# Side-chain replacements in a minibinder against a SET domain methyltransferase

The target was a SET domain-containing protein-lysine N-methyltransferase from Verrucomicrobiota.

Target sequence: MLLIQARVQPSPIHGMGLFAVVPIPKGAPVWRFVTGFDQAFSPTQVAAWPETAQAHVRWFGFISRETGQIILSGDTACFMNHAADPNTGAPPDVRLPVTTVALRDIRAGEEITCDYHAFDDDAERKLGRGDGSAETNLL

Starting binder: SQYFGKGVTAEEFVAAFRQTAEMALSNPQYRESNLNILREKYEQSKDFDDAESRLYRELIEEAEAAQ

The predicted pose of the binder on its target:
Amino acid sequence: MLLIQARVQPSPIHGMGLFAVVPIPKGAPVWRFVTGFDQAFSPTQVAAWPETAQAHVRWFGFISRETGQIILSGDTACFMNHAADPNTGAPPDVRLPVTTVALRDIRAGEEITCDYHAFDDDAERKLGRGDGSAETNLL
Amino acid sequence: SQYFGKGVTAEEFVAAFRQTAEMALSNPQYRESNLNILREKYEQSKDFDDAESRLYRELIEEAEAAQ
Repeated sequence: MLLIQARVQPSPIHGMGLFAVVPIPKGAPVWRFVTGFDQAFSPTQVAAWPETAQAHVRWFGFISRETGQIILSGDTACFMNHAADPNTGAPPDVRLPVTTVALRDIRAGEEITCDYHAFDDDAERKLGRGDGSAETNLL
Repeated sequence: SQYFGKGVTAEEFVAAFRQTAEMALSNPQYRESNLNILREKYEQSKDFDDAESRLYRELIEEAEAAQ
């Protein structure tokens, strides 16, 4: 669940993106899993679904690197775009009950971004790098 | 979007979010709490009067009508 006010708008990065409605201070909670609102499915569950339902979670969900479950956020979090230098990421204190925090101050109207490689086991496919290219292997 | 390389149109956004929200409302155990979350998101967004705010309103109205 998004813990901040955001809007889905056309993005200069690509397609639709998430944009801050109000300023988000550095360290503010941005996203956490909320049981019942966000969905978690085993790959075995999803494999038994109609193809259209499988396609939906494949396109709008993510595969948790921690659990191997397919996660579908209950809100517009799935429209958050990837950036190599994102403004959201892992909390500095792992004891916090949140998965994603603001890494710096985010202005109202600024696009909210994350690193898909940090949490999504399907990141390479989504970013069009599923061929195993080494260009992302870097200095 | 998670479709970074392909982009998502406004029509695809509406269809995708509707399907996501319907899955969240389909579980009787969480239906009422999820509907309250959608009401709060609508109240925060209603003054934009755009496709996203109208979609929140429609989902809430449909869920209230279906009980």

All structures and binding outcomes described here were computed, and none was measured in an assay.

## 1. F4Q+N34D

The binder's Phe4, in the N-terminal loop, had no persistent contact, while Asn34, in helix 2, lay against target Phe37 and hydrogen-bonded to the Gly36 backbone. Replacing both was computed to be unfavorable. The binder shifted, Gln4 found no partner, and Asp34 kept only Phe37. Aspartate lacks asparagine's amide donor, which may explain the lost bond, although either replacement could have caused the decline.

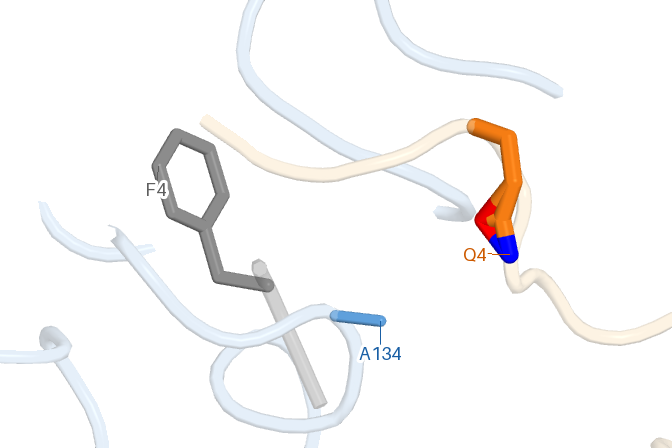
F4Q near target Ala134, with the old binder overlaid on the new pose, the old side chain gray, the new one orange and target residues blue. Dashes in these pictures mark polar contacts in a single prediction; the discussion ignores those that don't recur across predictions.

## 2. Y3R

The binder's loop residue Tyr3 rested on target Trp59 and hydrogen-bonded to its backbone. Arginine here was expected to enhance affinity, and the mutant became the baseline. In an altered pose, Arg3 met target Leu127 and Gly130 and bonded to the Leu127 backbone. The binder's Phe4 gained a backbone hydrogen bond to target His82, and its Lys6 bonded to target Cys78 and Tyr116. The long, flexible side chain probably let the whole loop settle differently.

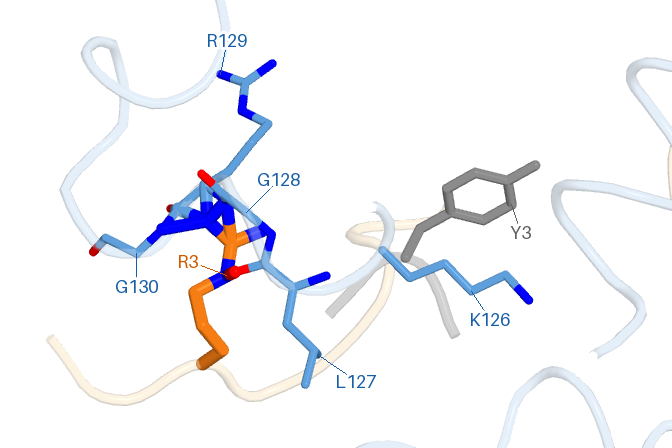
Y3R beside target Lys126 to Gly130, with the old binder overlaid on the new pose.

## 3. F17L

In binder helix 1, Phe17 covered target Asp75, Thr76 and Phe79. Leucine was predicted to be harmless but no better, so the baseline stood. Leu17 no longer reached Phe79, the pose moved, and some N-terminal hydrogen bonds disappeared. A smaller hydrophobic group apparently sufficed.

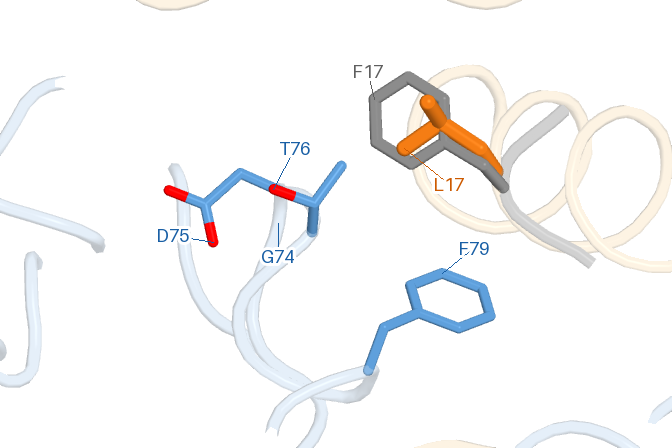
F17L with target Gly74, Asp75, Thr76 and Phe79.

## 4. F48Q

Phe48, in binder helix 2, lay across target Arg7 and Val21. Its replacement by glutamine was expected to reduce affinity and was not kept. Gln48 retained Arg7 but lost Val21. A polar amide was presumably a poorer cover than an aromatic ring for valine and the aliphatic stem of arginine.

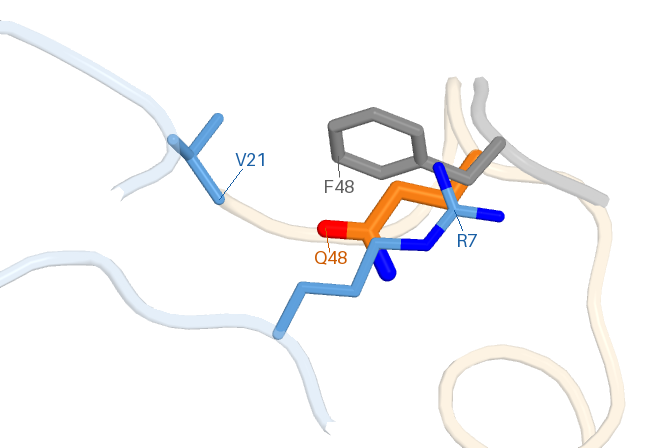
F48Q with target Arg7 and Val21.

## 5. R3L+D50G

The binder's Arg3 engaged target Leu127 and Gly130, and Asp50, in the loop after helix 2, formed a salt bridge with target Arg7. This mutant was predicted to be harmful, leaving the baseline unchanged. The pose shifted, Leu3 moved to target Trp59 and Lys126, and Gly50 made no lasting contact. Either the rearranged N-terminal loop or the missing charge pair could have been responsible.

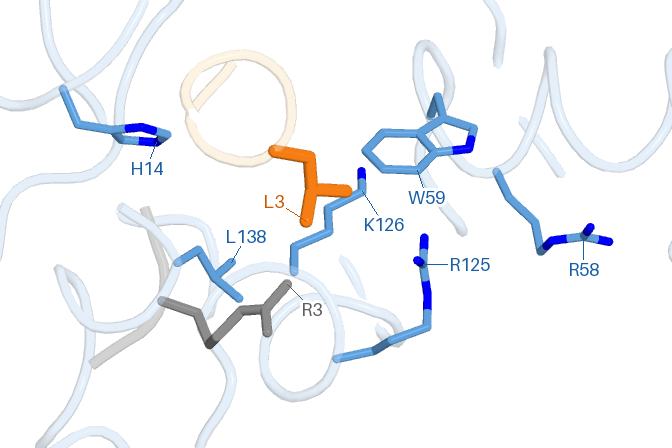
R3L near target His14, Trp59 and Lys126, with the old binder overlaid on the new pose.

## 6. F48M+E52L

The binder's Phe48 contacted target Arg7 and Val21, while Glu52, in helix 3, lay against Arg7 and hydrogen-bonded to the backbone of target Val8. Together the replacements were computed to be unfavorable and were dropped. In a shifted pose, Met48 preserved the ring's contacts, but Leu52 exchanged its partners for target Thr76. This suggested a need for a polar side chain at position 52, without clearing methionine.

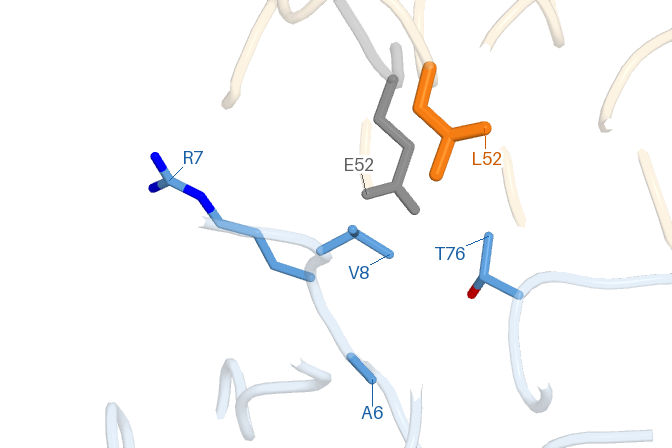
E52L with target Ala6, Arg7, Val8 and Thr76.

## 7. Q19M+S53E

Gln19, in binder helix 1, leaned on target His56, and Ser53, in helix 3, had no stable partner. The pair of replacements was predicted to be helpful and was carried forward. Met19 stayed on His56, and Glu53 only grazed target Arg7. Farther away, the binder's Gln2 gained a backbone hydrogen bond to target Ala84, and its Arg3 met target Ile13 and Ala83, although helix 1 lost some packing. Better nonpolar contact with histidine or attraction to arginine might have contributed, but neither was isolated.

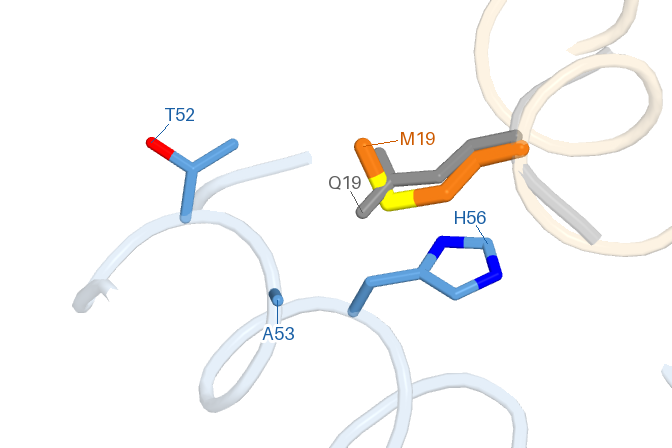
Q19M with target Thr52, Ala53 and His56.

## 8. A24M

Ala24, in binder helix 1, only brushed target Gly36, Phe37, Gln39 and Gly74. With methionine, affinity was expected to be enhanced, and this mutant became the baseline. Met24 packed against Phe37 and Gly74, probably filling space that a methyl group had left open. The binder's Met23 also regained target Phe41, and its Ser45 hydrogen-bonded to target Arg7.

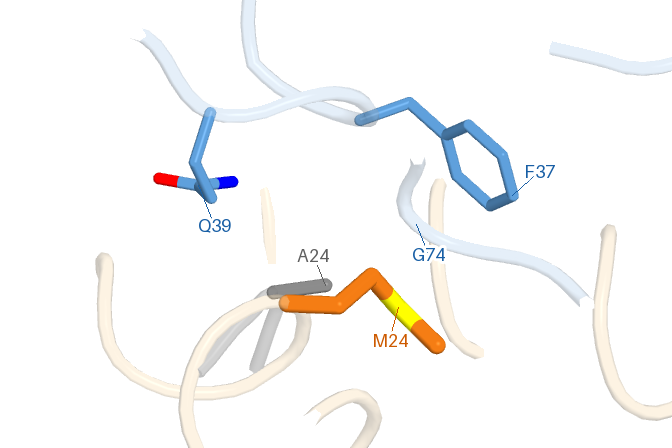
A24M with target Phe37, Gln39 and Gly74.

## 9. F13Y

Phe13, in binder helix 1, sat among target Val8, Thr76 and Phe79. Tyrosine was computed to be unfavorable and was not retained. Its ring traded Thr76 for target Met16, and the binder's Phe4 lost target Trp59 and Tyr116. The added hydroxyl gained no hydrogen bond and probably suited this largely nonpolar site poorly.

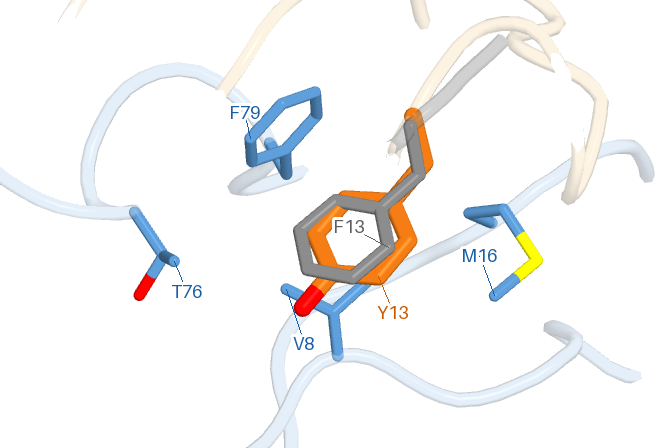
F13Y with target Val8, Met16, Thr76 and Phe79.

## 10. G5S+Y30H

The backbone of the binder's loop residue Gly5 hydrogen-bonded to target His14, and Tyr30, in helix 2, rested on target Thr35 and Gly36. This combination was expected to reduce affinity, so the baseline remained. Ser5 bonded to target Asn81 instead, the loop lost backbone bonds to target His82 and Ala84, and His30 reached only Gly36. The loop may have needed glycine's flexibility, though the smaller ring could also have mattered.

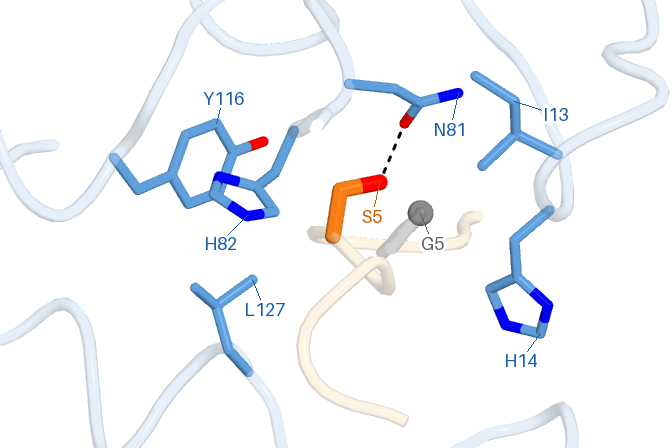
G5S with target Ile13, His14, Asn81, His82, Tyr116 and Leu127.

## 11. S45D

Ser45, in binder helix 2, hydrogen-bonded to target Arg7. Aspartate was predicted to be strongly harmful and was discarded. Asp45 did form a salt bridge with Arg7, but the distant N-terminal loop lost target Ile13, Ala83 and Ala84. The local contacts did not explain so large a decline. Possibly another carboxylate was poorly tolerated where the binder's Asp50 and Glu52 already surrounded the arginine.

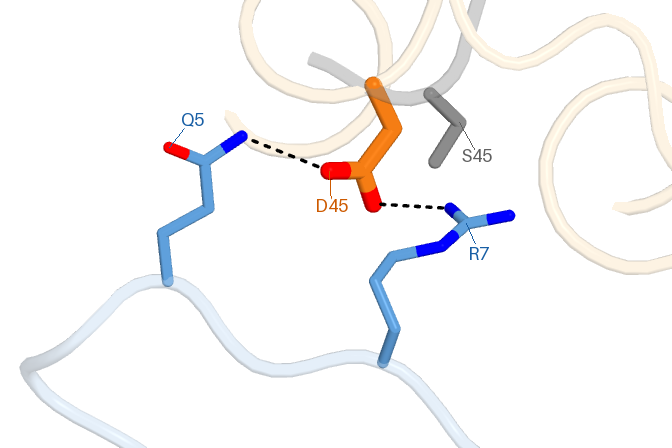
S45D with target Gln5 and Arg7.

## 12. M19Q+F48H

The binder's Met19 touched target His56, and its Phe48 spanned target Arg7 and Val21. Restoring glutamine while introducing histidine was expected to reduce affinity sharply, and the baseline was kept. The pose moved, with Gln19 still on His56. His48 contacted Arg7 and bonded to it through its own backbone but, like glutamine earlier, lost Val21. Weaker nonpolar packing at either position may have contributed.

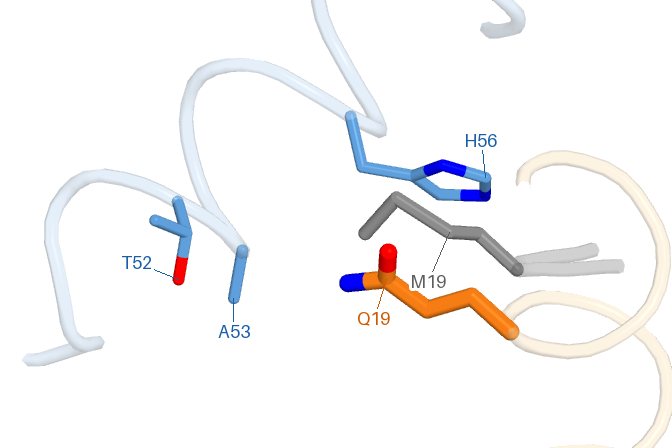
M19Q with target Thr52, Ala53 and His56.

## 13. M24D

The binder's Met24 lay against target Phe37 and Gly74. Aspartate was computed to be highly unfavorable and was not adopted. The mutant could not be placed reliably on the target, so no new contacts could be assigned. Burying a short, charged group beside a phenyl ring was likely costly, consistent with the advantage of methionine over alanine.

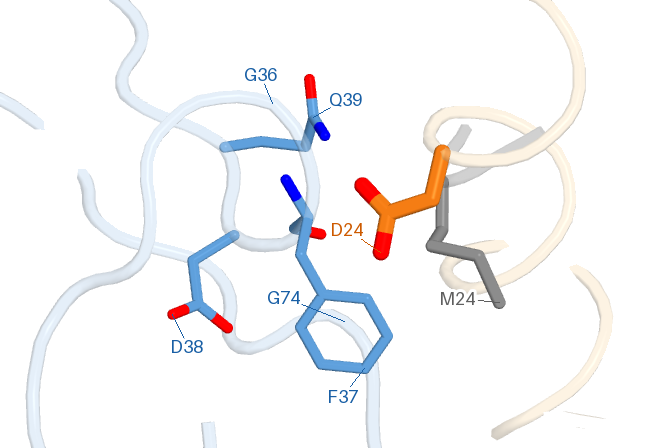
M24D, overlaid on the baseline pose, with target Gly36 to Gln39 and Gly74.

## 14. N34Y+F48E

The binder's Asn34 engaged target Gly36 and Phe37, and its Phe48 covered target Arg7 and Val21. The mutant was predicted to be harmful and was set aside. Tyr34 kept asparagine's partners and added packing and a hydrogen bond at target Gly74, but the binder's Met24 lost Phe37. Glu48 touched Arg7 without a salt bridge and missed Val21. Competition for Phe37 or the uncovered valine may have outweighed the new contacts.

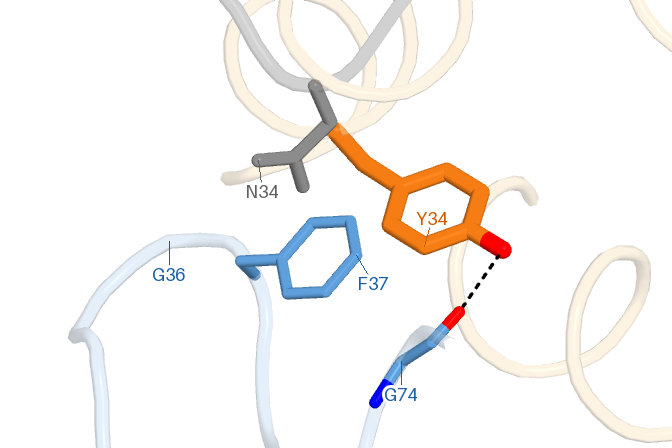
N34Y with target Gly36, Phe37 and Gly74.

## 15. T9N

Thr9, in the loop before binder helix 1, made only glancing contact with target Met16. Asparagine was expected to leave affinity essentially unchanged, and the baseline stood. Asn9 was equally peripheral, which probably explained the tolerance.

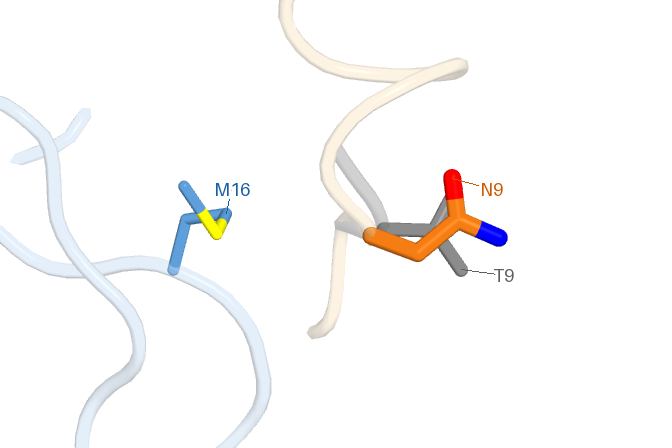
T9N with target Met16.

## 16. V8Y+E52V

The binder's loop residue Val8 nestled against target Met16, Phe60 and Phe79 and shared a backbone hydrogen bond with Met16. Its Glu52 formed a salt bridge with target Arg7 and bonded to the backbone of target Val8. These replacements were computed to be unfavorable and were not carried forward. The pose shifted, and Tyr8 reached target Trp59 but lost Met16. Val52 touched target Val8 and Thr76 without polar bonds. Excess bulk at position 8 or the missing carboxylate could have accounted for the result.

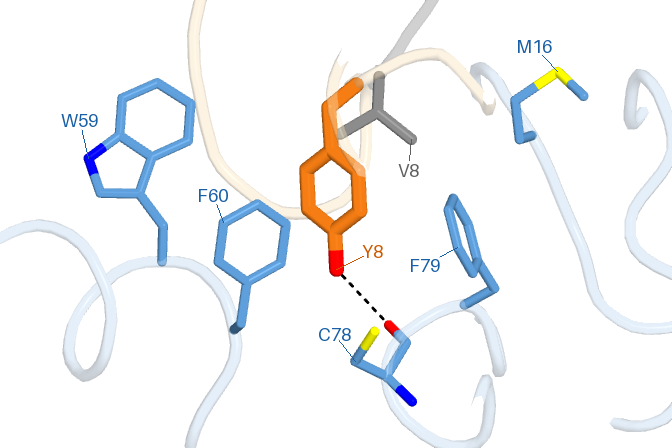
V8Y with target Met16, Trp59, Phe60, Cys78 and Phe79.

## The best design and the target's preferences

The best design carried Y3R+Q19M+A24M+S53E. It had a confidently modelled interface and was predicted to bind far better than the starting binder.

Final binder: SQRFGKGVTAEEFVAAFRMTAEMMLSNPQYRESNLNILREKYEQSKDFDDAEERLYRELIEEAEAAQ

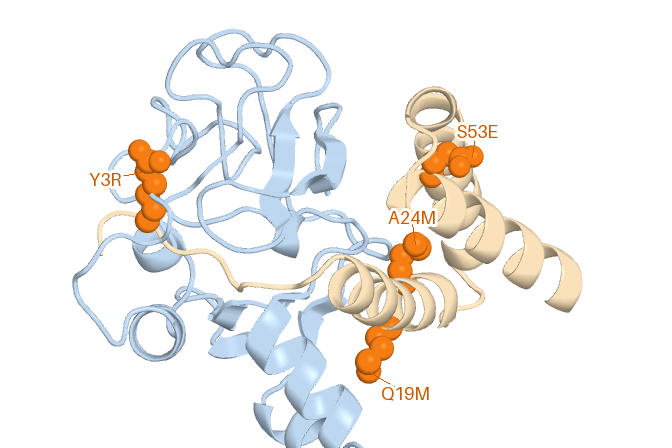
The final complex, with the target pale blue, the binder pale orange and side chains differing from the start as orange spheres.

The predictions favored a nonpolar face on binder helix 1, with phenylalanine at position 13 against target Val8, Thr76 and Phe79, phenylalanine or leucine at 17, and methionine at 24 against target Phe37 and Gly74. In the N-terminal loop they favored arginine over tyrosine at position 3, with Phe4, Gly5, Lys6 and Val8 supplying packing and hydrogen bonds to the target.

Around target Arg7, the preferred binder combined Phe48, which also covered target Val21, with neutral Ser45 and acidic Asp50 and Glu52. Support for Met19, Glu53, Asn34 and the acidic pair came only from combined replacements and was less certain.

The predictions argued against aspartate at binder positions 24 and 45, tyrosine at 13 and polar side chains at 48, and more tentatively against nonpolar ones at 52. An added salt bridge or hydrogen bond was not in itself a sign of better predicted affinity.